# Substitutions in a nanobody designed against quinol monooxygenase YgiN

Target, YgiN from Actinomycetes: MTYGRLGRFTAQPGGRDELVAVLRRAAEAMHRDPGCLHYVVGTSQEPDAVWVWEAWTDKAAHDASLEPPEVRETIAAAMPLIAGMSDVAELDVVGGKGLPEEHA

Starting nanobody: EVQLAESGGGLVEPGGSLRLSCAASGRTFRIRIMGWGRQAPGKQRELVATITDRGTAFYVDSVKGRFTISRDNAKNTVYLQMNSLKPEDTAVYYCNAALIPDFDEDGWSWGQGTQVTVSS

Predicted complex (target, then binder):
């Protein structure tokens, strides 16, 4: 089952642009991960908030994506930029446009 | 489950140095990233330094050039060498470990903290 994640991270004051840059580098790296269907970084009206929407072929693909050393470096670089008001929802993706189509 | 035990805090004059240590125990085989956070009175806890299991370190600007994070993977221990200490460095310092690294704080473990006081 397609596995989704929706995260909202509050950046440290003045750190949102840098957090976005780090997360966009993570998103660019996902082009090489065939288990990653979507990795989308966005901002909203909420000050300092950065949002990440992810879709994976399954949870195991997501978990495996965290093992490469460059991903660990990306996470370690991002951690000091996060103020701790993080919220991540894990989703069983039930359908949508832009996903691999399944026929009933 | 990971338990973290900090040591090395204390009272020091401005310009002085302290070295913090933190030993991890329990299910440590998944620790990929370790770090140090701090919380001053009335403020939110902030990570000030992180280090990967391959030794790559990252710092917030306020401590760059003054603080050095290091780790001993065989001992599951992380250190923070703090030089040129300033009164604004006064805080409770917390050890941090990310088990399977993720931006989700639920995968982060924190120690009980050690007090660092920098006072004239």
């Amino acid at each position: 089952m397609t596995y989704g994640r929706l995260g909202r991270f509050t950046a440290q004051p003045g750190g949102r642009d840098e957090l976005v840059a780090v997360l966009r580098r993570a998103a660019e790296a996902m082009h090489r991960d065939p288990g990653c269907l979507h990795y989308v970084v966005g901002t909203s009206q909420e000050p300092d908030a950065v949002w990440v929407w992810e879709a994976w072929t399954d949870k195991a693909a997501h978990d495996a994506s965290l093992e490469p050393p460059e991903v660990r470096e990306t996470i370690a670089a991002a951690m000091p930029l996060i103020a701790g008001m993080s919220d991540v929802a894990e989703l069983d993706v039930v359908g949508g446009k832009g996903l691999p189509e399944e026929h009933a | 489950e990971v338990q973290l035990a900090e040591s090395g805090g204390g009272l020091v004059e401005p310009g002085g140095s302290l070295r913090l240590s933190c030993a991890a125990s329990g299910r440590t085989f998944r620790i990929r990233i370790m770090g140090w956070g701090r919380q001053a009175p009335g403020k939110q806890r902030e990570l000030v330094a992180t280090i990967t299991d391959r030794g790559t370190a990252f710092y917030v600007d306020s401590v760059k050039g003054r603080f050095t994070i290091s780790r001993d993977n065989a001992k599951n221990t992380v250190y923070l060498q703090m030089n040129s200490l300033k009164p604004e460095d006064t805080a409770v310092y917390y050890c941090n470990a990310a088990l399977i690294p993720d931006f989700d704080e639920d995968g982060w473990s924190w120690g009980q903290g050690t007090q660092v006081t920098v006072s004239s």

The site centres on a largely helical stretch of the target, from Leu66 to Pro80. Charged Arg72 and Glu73 precede a nonpolar surface formed by Ile75, Ala76, Met79 and Pro80. The nanobody's CDR1 and CDR2 loops meet this stretch, while CDR3 also reaches target strand residues Arg5, Phe9 and Val88.

Numbering is sequential along each chain, and residues below belong to the nanobody unless assigned to the target. All structures and binding effects are model predictions, so experiments might show something different. Each variant is built from and compared with the reference, the best design so far.

## 1. Positions 58 and 108

Isoleucine in place of both Phe58 and Trp108 is predicted to diminish binding greatly. In the reference, Phe58 lies against target Glu73, Ala76 and Ala77, and Trp108 against target Met79. The variant has no reliable pose, perhaps because isoleucine cannot cover the surface these rings do.

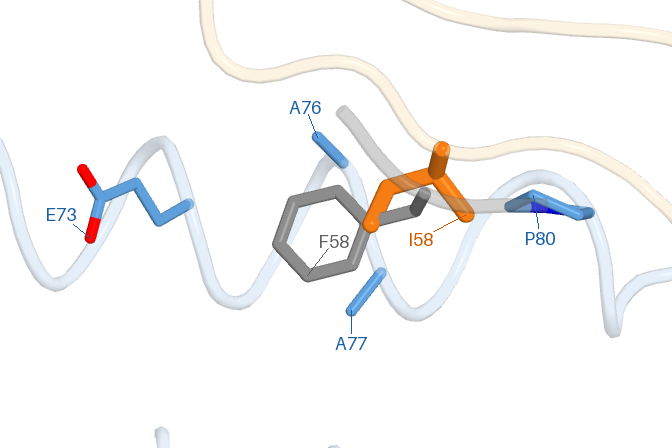
Isoleucine (orange) in place of Phe58 (gray), with target Glu73, Ala76, Ala77 and Pro80 in blue. In every panel, a dashed line is a polar contact in that particular model; a bond that most other predictions lack is treated as absent in the text.

## 2. Positions 104 and 105

With tyrosine in place of Asp104 and glycine in place of Glu105, predicted affinity is higher. Asp104 meets only target Val88, whereas tyrosine adds target Arg5 and Phe9. Glycine gives up packing against target Gly84. An aromatic ring plausibly suits this strand surface, although neither substitution is tested alone. Both enter the reference.

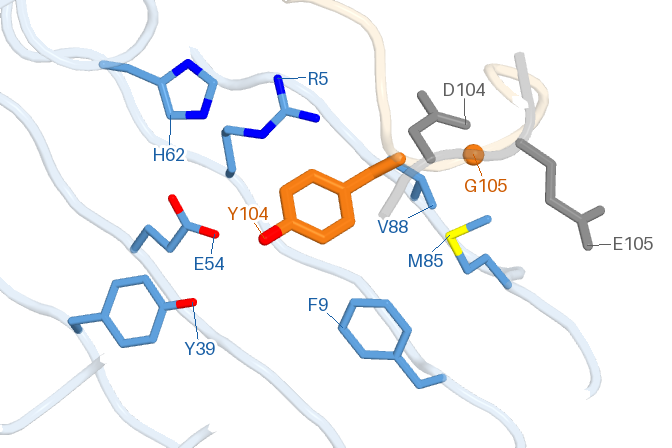
Tyrosine in place of Asp104 and glycine in place of Glu105, with target Arg5, Phe9, Met85 and Val88.

## 3. Positions 50 and 58

Phenylalanine in place of Thr50 and tyrosine in place of Phe58 make predicted binding much weaker. Thr50 hydrogen-bonds to the backbone of target Ala76, a residue Phe58 also touches. Phenylalanine at 50 removes the hydroxyl and adds bulk, which may explain why the variant cannot be placed with confidence.

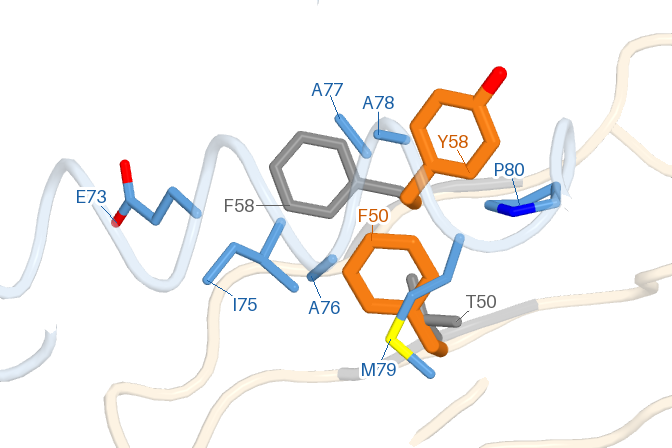
Phenylalanine in place of Thr50 and tyrosine in place of Phe58, overlaid on the reference pose near target Ala76 and Pro80.

## 4. Positions 96 and 104

Tyrosine in place of Asn96 with aspartate in place of Tyr104 is far inferior by the score. Asn96 only grazes target Met79, while Tyr104 covers target Arg5, Phe9 and Val88. No dependable pose emerges. Aspartate is tolerated in the starting design, so crowding at 96 may contribute.

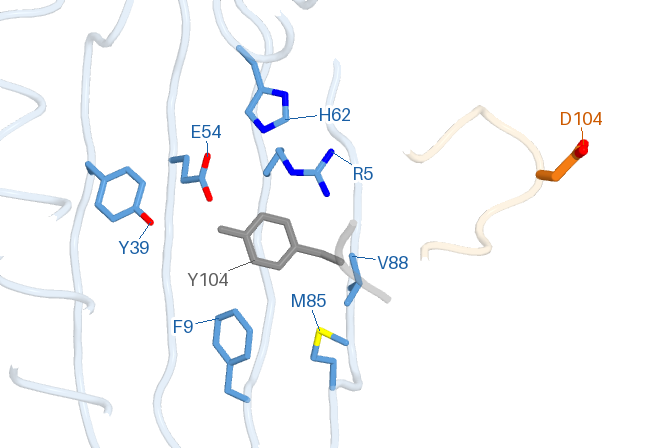
Aspartate in place of Tyr104, overlaid on the reference pose near target Arg5, Phe9 and Val88.

## 5. Positions 53 and 101

With tyrosine in place of Asp53 and lysine in place of Pro101, predicted binding is sharply reduced. Asp53 forms a salt bridge with target Arg72, and Pro101 rests against target Asp63. The new pose is uncertain, but losing a charge pair and loosening CDR3 could both be costly.

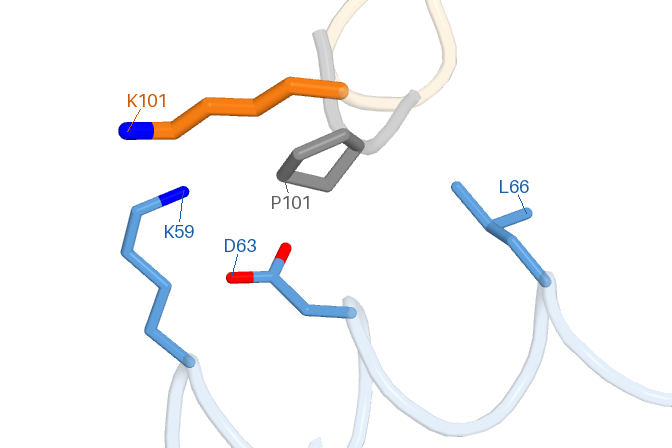
Lysine in place of Pro101, with target Lys59, Asp63 and Leu66.

## 6. Positions 56 and 104

Serine in place of Thr56 and aspartate in place of Tyr104 give much lower predicted affinity. Thr56 packs against and hydrogen-bonds to target Glu73. Serine retains the hydroxyl but lacks the methyl group, and aspartate again removes the ring facing the target's strands. Without a trustworthy pose, the cause remains unclear.

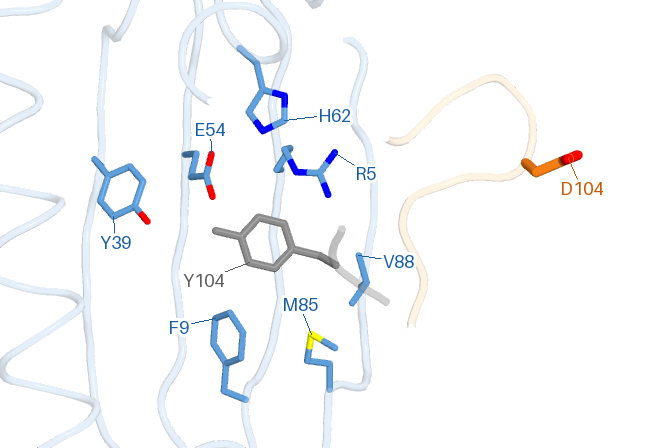
Aspartate in place of Tyr104, superimposed on the reference pose beside target Arg5, Phe9 and Val88.

## 7. Positions 33 and 104

Proline in place of Ile33 and arginine in place of Tyr104 are predicted to diminish binding severely. Ile33 contacts target Ile75, Ala76 and Met79. Proline may distort the backbone there, and arginine would bring positive charge near target Arg5. The variant's placement is unresolved.

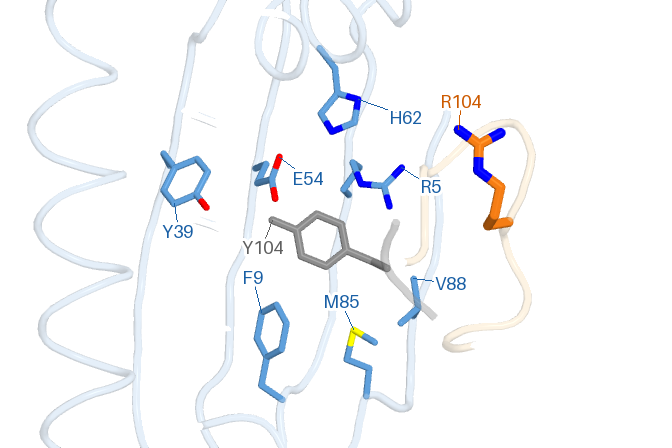
Arginine in place of Tyr104, overlaid on the reference pose near target Arg5, Phe9 and Val88.

## 8. Positions 50 and 104

With valine in place of Thr50 and arginine in place of Tyr104, predicted binding is weaker. The nanobody adopts a different pose, in which Val50 touches target Met79 and Arg104 has no stable partner. Valine matches threonine in shape but cannot make its hydrogen bond to target Ala76, a possible contributor to the shift.

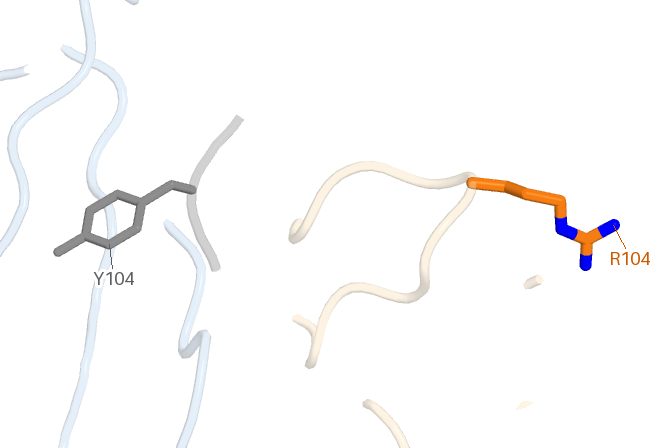
Arginine in place of Tyr104, with the reference overlaid on the variant's pose and no target residue close enough to draw.

## 9. Positions 32 and 98

Proline in place of Arg32 and asparagine in place of Ala98 are predicted to boost binding. Arg32 forms a salt bridge with target Glu67 but sits close to the like charge of target Arg72. Proline keeps the packing on that arginine, and Ile33 now joins it, so relief of repulsion may outweigh the lost bridge. Position 98 touches target Met79 before and after. Both substitutions are carried forward, their separate effects unknown.

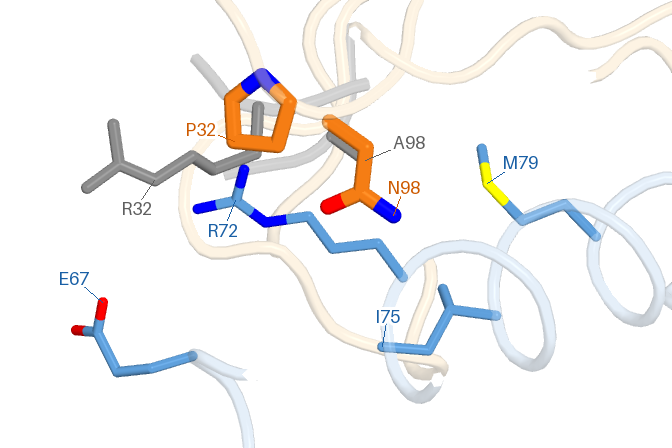
Proline in place of Arg32 and asparagine in place of Ala98, with target Glu67, Arg72, Ile75 and Met79.

## 10. Positions 54 and 98

Phenylalanine in place of Arg54 with valine in place of Asn98 is inferior by the score. The positions keep their respective partners, target Pro69 and Met79. Pro101 loses target Ile75, but other contacts appear, so the contacts offer no clear explanation.

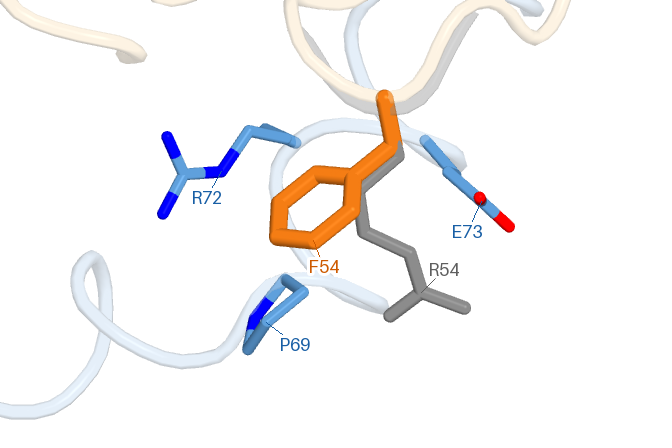
Phenylalanine in place of Arg54, with target Pro69, Arg72 and Glu73.

## 11. Positions 96 and 101

With tyrosine in place of Asn96 and glutamine in place of Pro101, predicted affinity is far lower. Tyrosine packs against target Met79, which asparagine hardly reaches, but glutamine loses proline's contact with target Ile75 and only brushes target Leu66. Together with variant 4, this suggests that tyrosine fits poorly at 96, without isolating it.

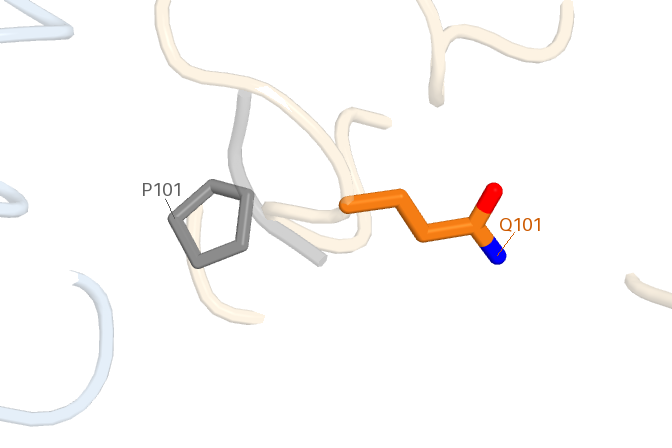
Glutamine in place of Pro101, with the reference overlaid on the variant's pose and no target residue within drawing range.

## 12. Positions 52 and 53

Tryptophan in place of Thr52 and asparagine in place of Asp53 leave predicted binding greatly reduced. Thr52 sits against target Glu73, where tryptophan may be too large, and neutral asparagine cannot sustain the salt bridge to target Arg72. No convincing pose is found.

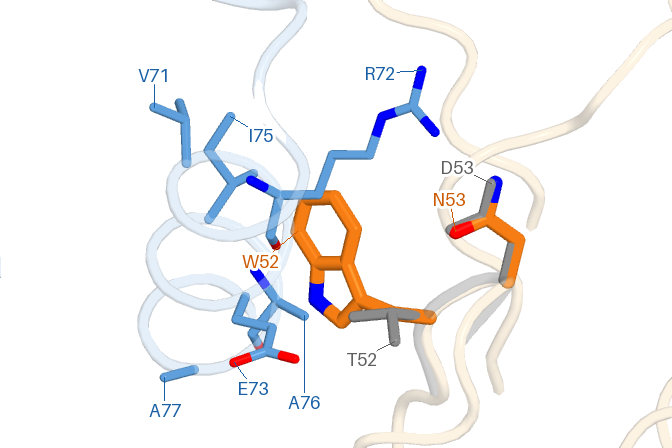
Tryptophan in place of Thr52 and asparagine in place of Asp53, overlaid on the reference pose near target Arg72 and Glu73.

## 13. Positions 101 and 106

With serine in place of both Pro101 and Asp106, predicted binding is essentially unchanged. Ser101 trades packing on target Ile75 for glancing contact with target Leu66, Arg72 and Ile75, while position 106 still skims target Ser86 and Val88. Neither original side chain appears essential, but the reference is retained.

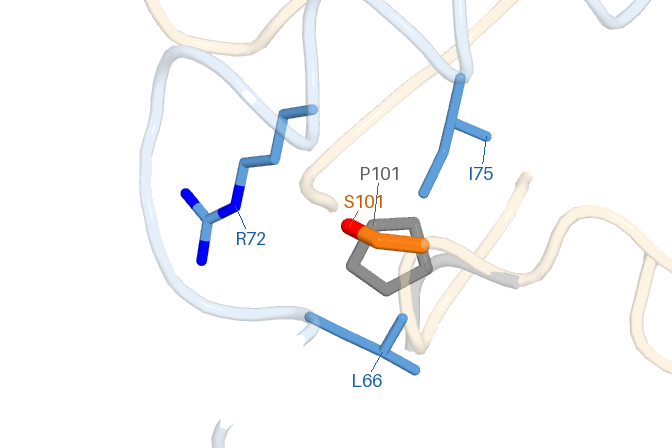
Serine in place of Pro101, with target Leu66, Arg72 and Ile75.

## 14. Positions 52 and 108

Glutamate in place of Thr52 and lysine in place of Trp108 make predicted binding far weaker. Although no pose is reliable, the old contacts suggest two mismatches: glutamate would face the like charge of target Glu73, and lysine would replace the aromatic cover of target Met79 with a charged chain.

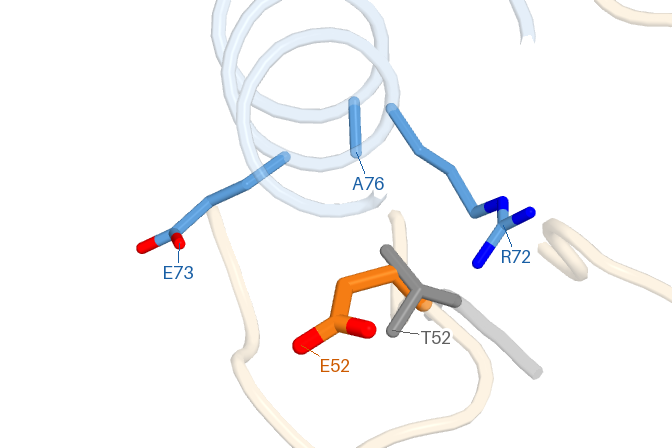
Glutamate in place of Thr52, with target Arg72, Glu73 and Ala76.

## 15. Positions 50 and 106

Isoleucine in place of Thr50 with asparagine in place of Asp106 is markedly inferior by the score. The pose changes, with Ile50 keeping target Met79 but losing target Pro80 and the hydrogen bond to target Ala76. Asn106 has no lasting contact. Since position 106 is peripheral and accepts serine, position 50 is the likelier cause.

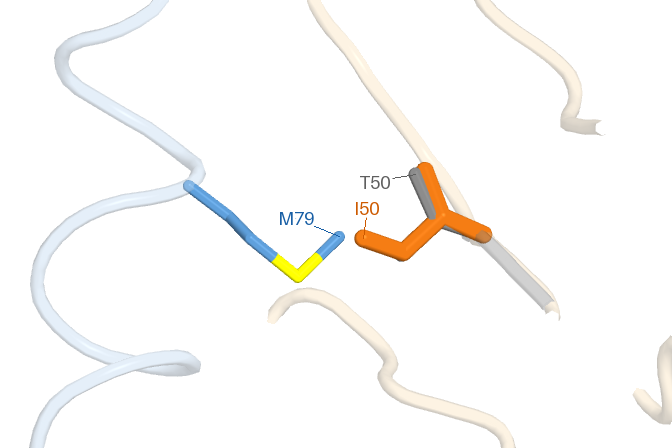
Isoleucine in place of Thr50 near target Met79, with the reference overlaid on the variant's pose.

## 16. Positions 33 and 54

Threonine in place of Ile33 and leucine in place of Arg54 give much lower predicted affinity. Ile33 spans target Arg72, Ile75, Ala76 and Met79, whereas the smaller, polar threonine retains only the methionine. Position 54 still meets target Pro69, so lost packing at 33 is the more evident explanation.

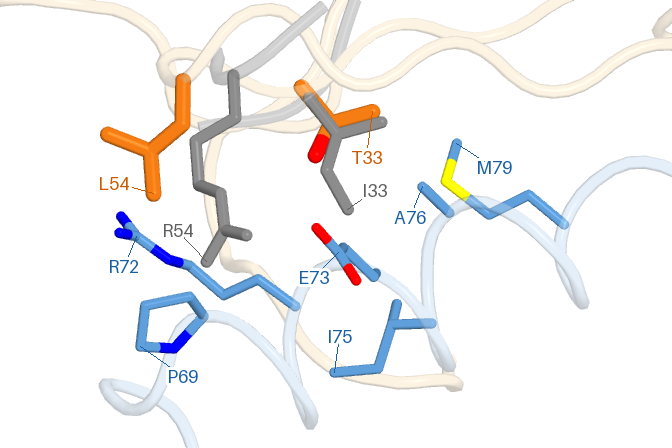
Threonine in place of Ile33 and leucine in place of Arg54, with target Pro69, Arg72, Ile75 and Met79.

## 17. Positions 105 and 106

With glutamate in place of Gly105 and alanine in place of Asp106, predicted binding is improved. Both old residues make only faint contact. The restored glutamate packs against target Gly84 and hydrogen-bonds to the backbone of target Met85, while alanine has no steady partner. That bond may help offset the contacts with target Arg5 that Asp102 and Tyr104 lose. This variant becomes the reference.

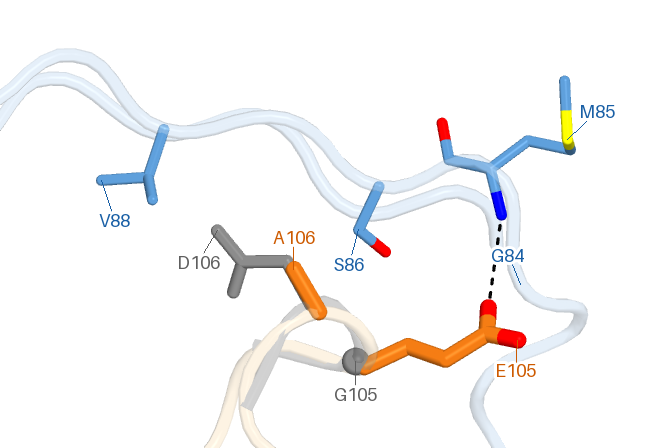
Glutamate in place of Gly105 and alanine in place of Asp106, with target Gly84, Met85, Ser86 and Val88.

## 18. Positions 32 and 33

Alanine in place of Pro32 and phenylalanine in place of Ile33 are predicted to diminish binding greatly. Both old residues lie against target Arg72, with Ile33 extending to target Met79. The variant lacks a credible pose, possibly because the ring crowds the target helix or alanine loosens CDR1.

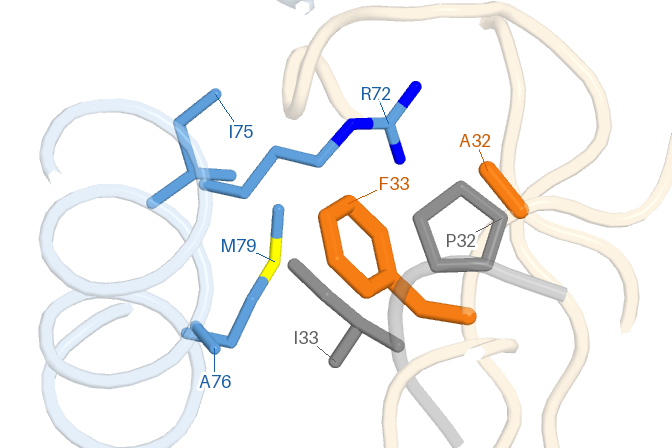
Alanine in place of Pro32 and phenylalanine in place of Ile33, with target Arg72, Ile75, Ala76 and Met79.

## 19. Positions 32 and 50

With arginine in place of Pro32 and valine in place of Thr50, predicted binding is much weaker. In an altered pose, position 32 leaves target Arg72 to bond with target Tyr3 and Glu90, near the like charges of target Arg5 and Lys59. Val50 meets target Met79 and Met85, without the hydrogen bond to target Ala76. The starting pose accommodates Arg32, so suspicion for the shift falls on valine.

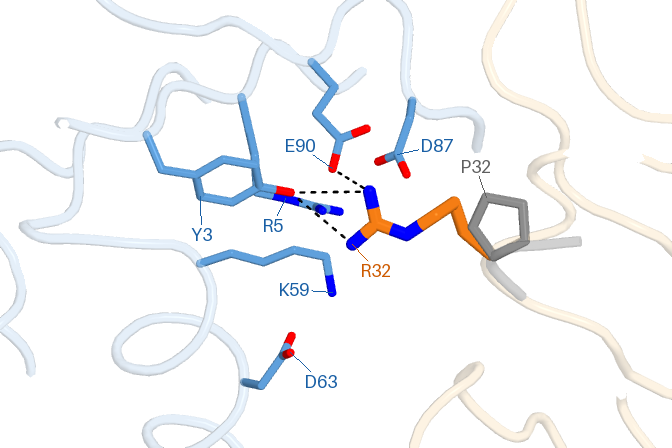
Arginine in place of Pro32 near target Tyr3, Arg5, Lys59 and Glu90, with the reference overlaid on the variant's pose.

## The final design and the target's preferences

The best design overall is variant 17: EVQLAESGGGLVEPGGSLRLSCAASGRTFRIPIMGWGRQAPGKQRELVATITDRGTAFYVDSVKGRFTISRDNAKNTVYLQMNSLKPEDTAVYYCNANLIPDFYEAGWSWGQGTQVTVSS

Its predicted binding is far stronger than that of the starting nanobody, and its interface is modelled with confidence. It carries proline in place of Arg32, asparagine in place of Ala98, tyrosine in place of Asp104 and alanine in place of Asp106.

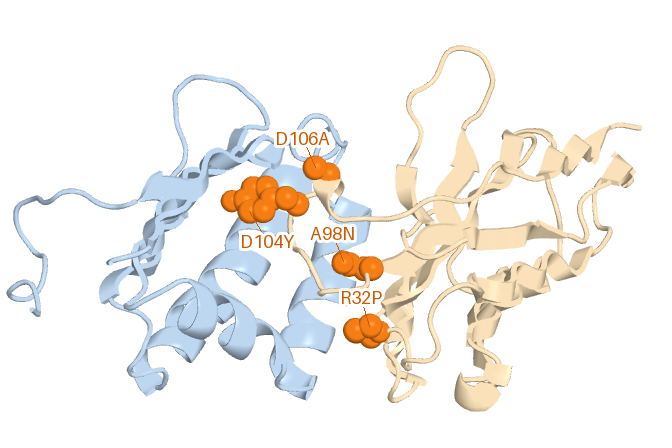
The final complex, with the target pale blue, the nanobody pale orange and side chains that differ from the start as orange spheres.

Because substitutions come in pairs, preferences at single positions are inferences. The predictions favor closely fitted nonpolar cover from target Ile75 to Pro80, supplied by Ile33, Leu47 and the rings of Phe58 and Trp108. Small polar residues complete this face: Thr50 bonds to the backbone of target Ala76, while Thr52 and Thr56 meet target Glu73. Target Arg72 appears best served by acidic Asp53 and uncharged Pro32.

Toward the strands, the predictions favor aromatic Phe103 and Tyr104 around target Phe9, with Glu105 accepting a backbone hydrogen bond from target Met85. Positions 101 and 106 tolerate some small replacements. The predictions disfavor variants that remove the hydroxyl at 50 or the acid at 53, reshape Ile33, add bulky rings at 52 or 96, remove the rings at 58, 104 or 108, or put like charges beside target Arg72 and Glu73.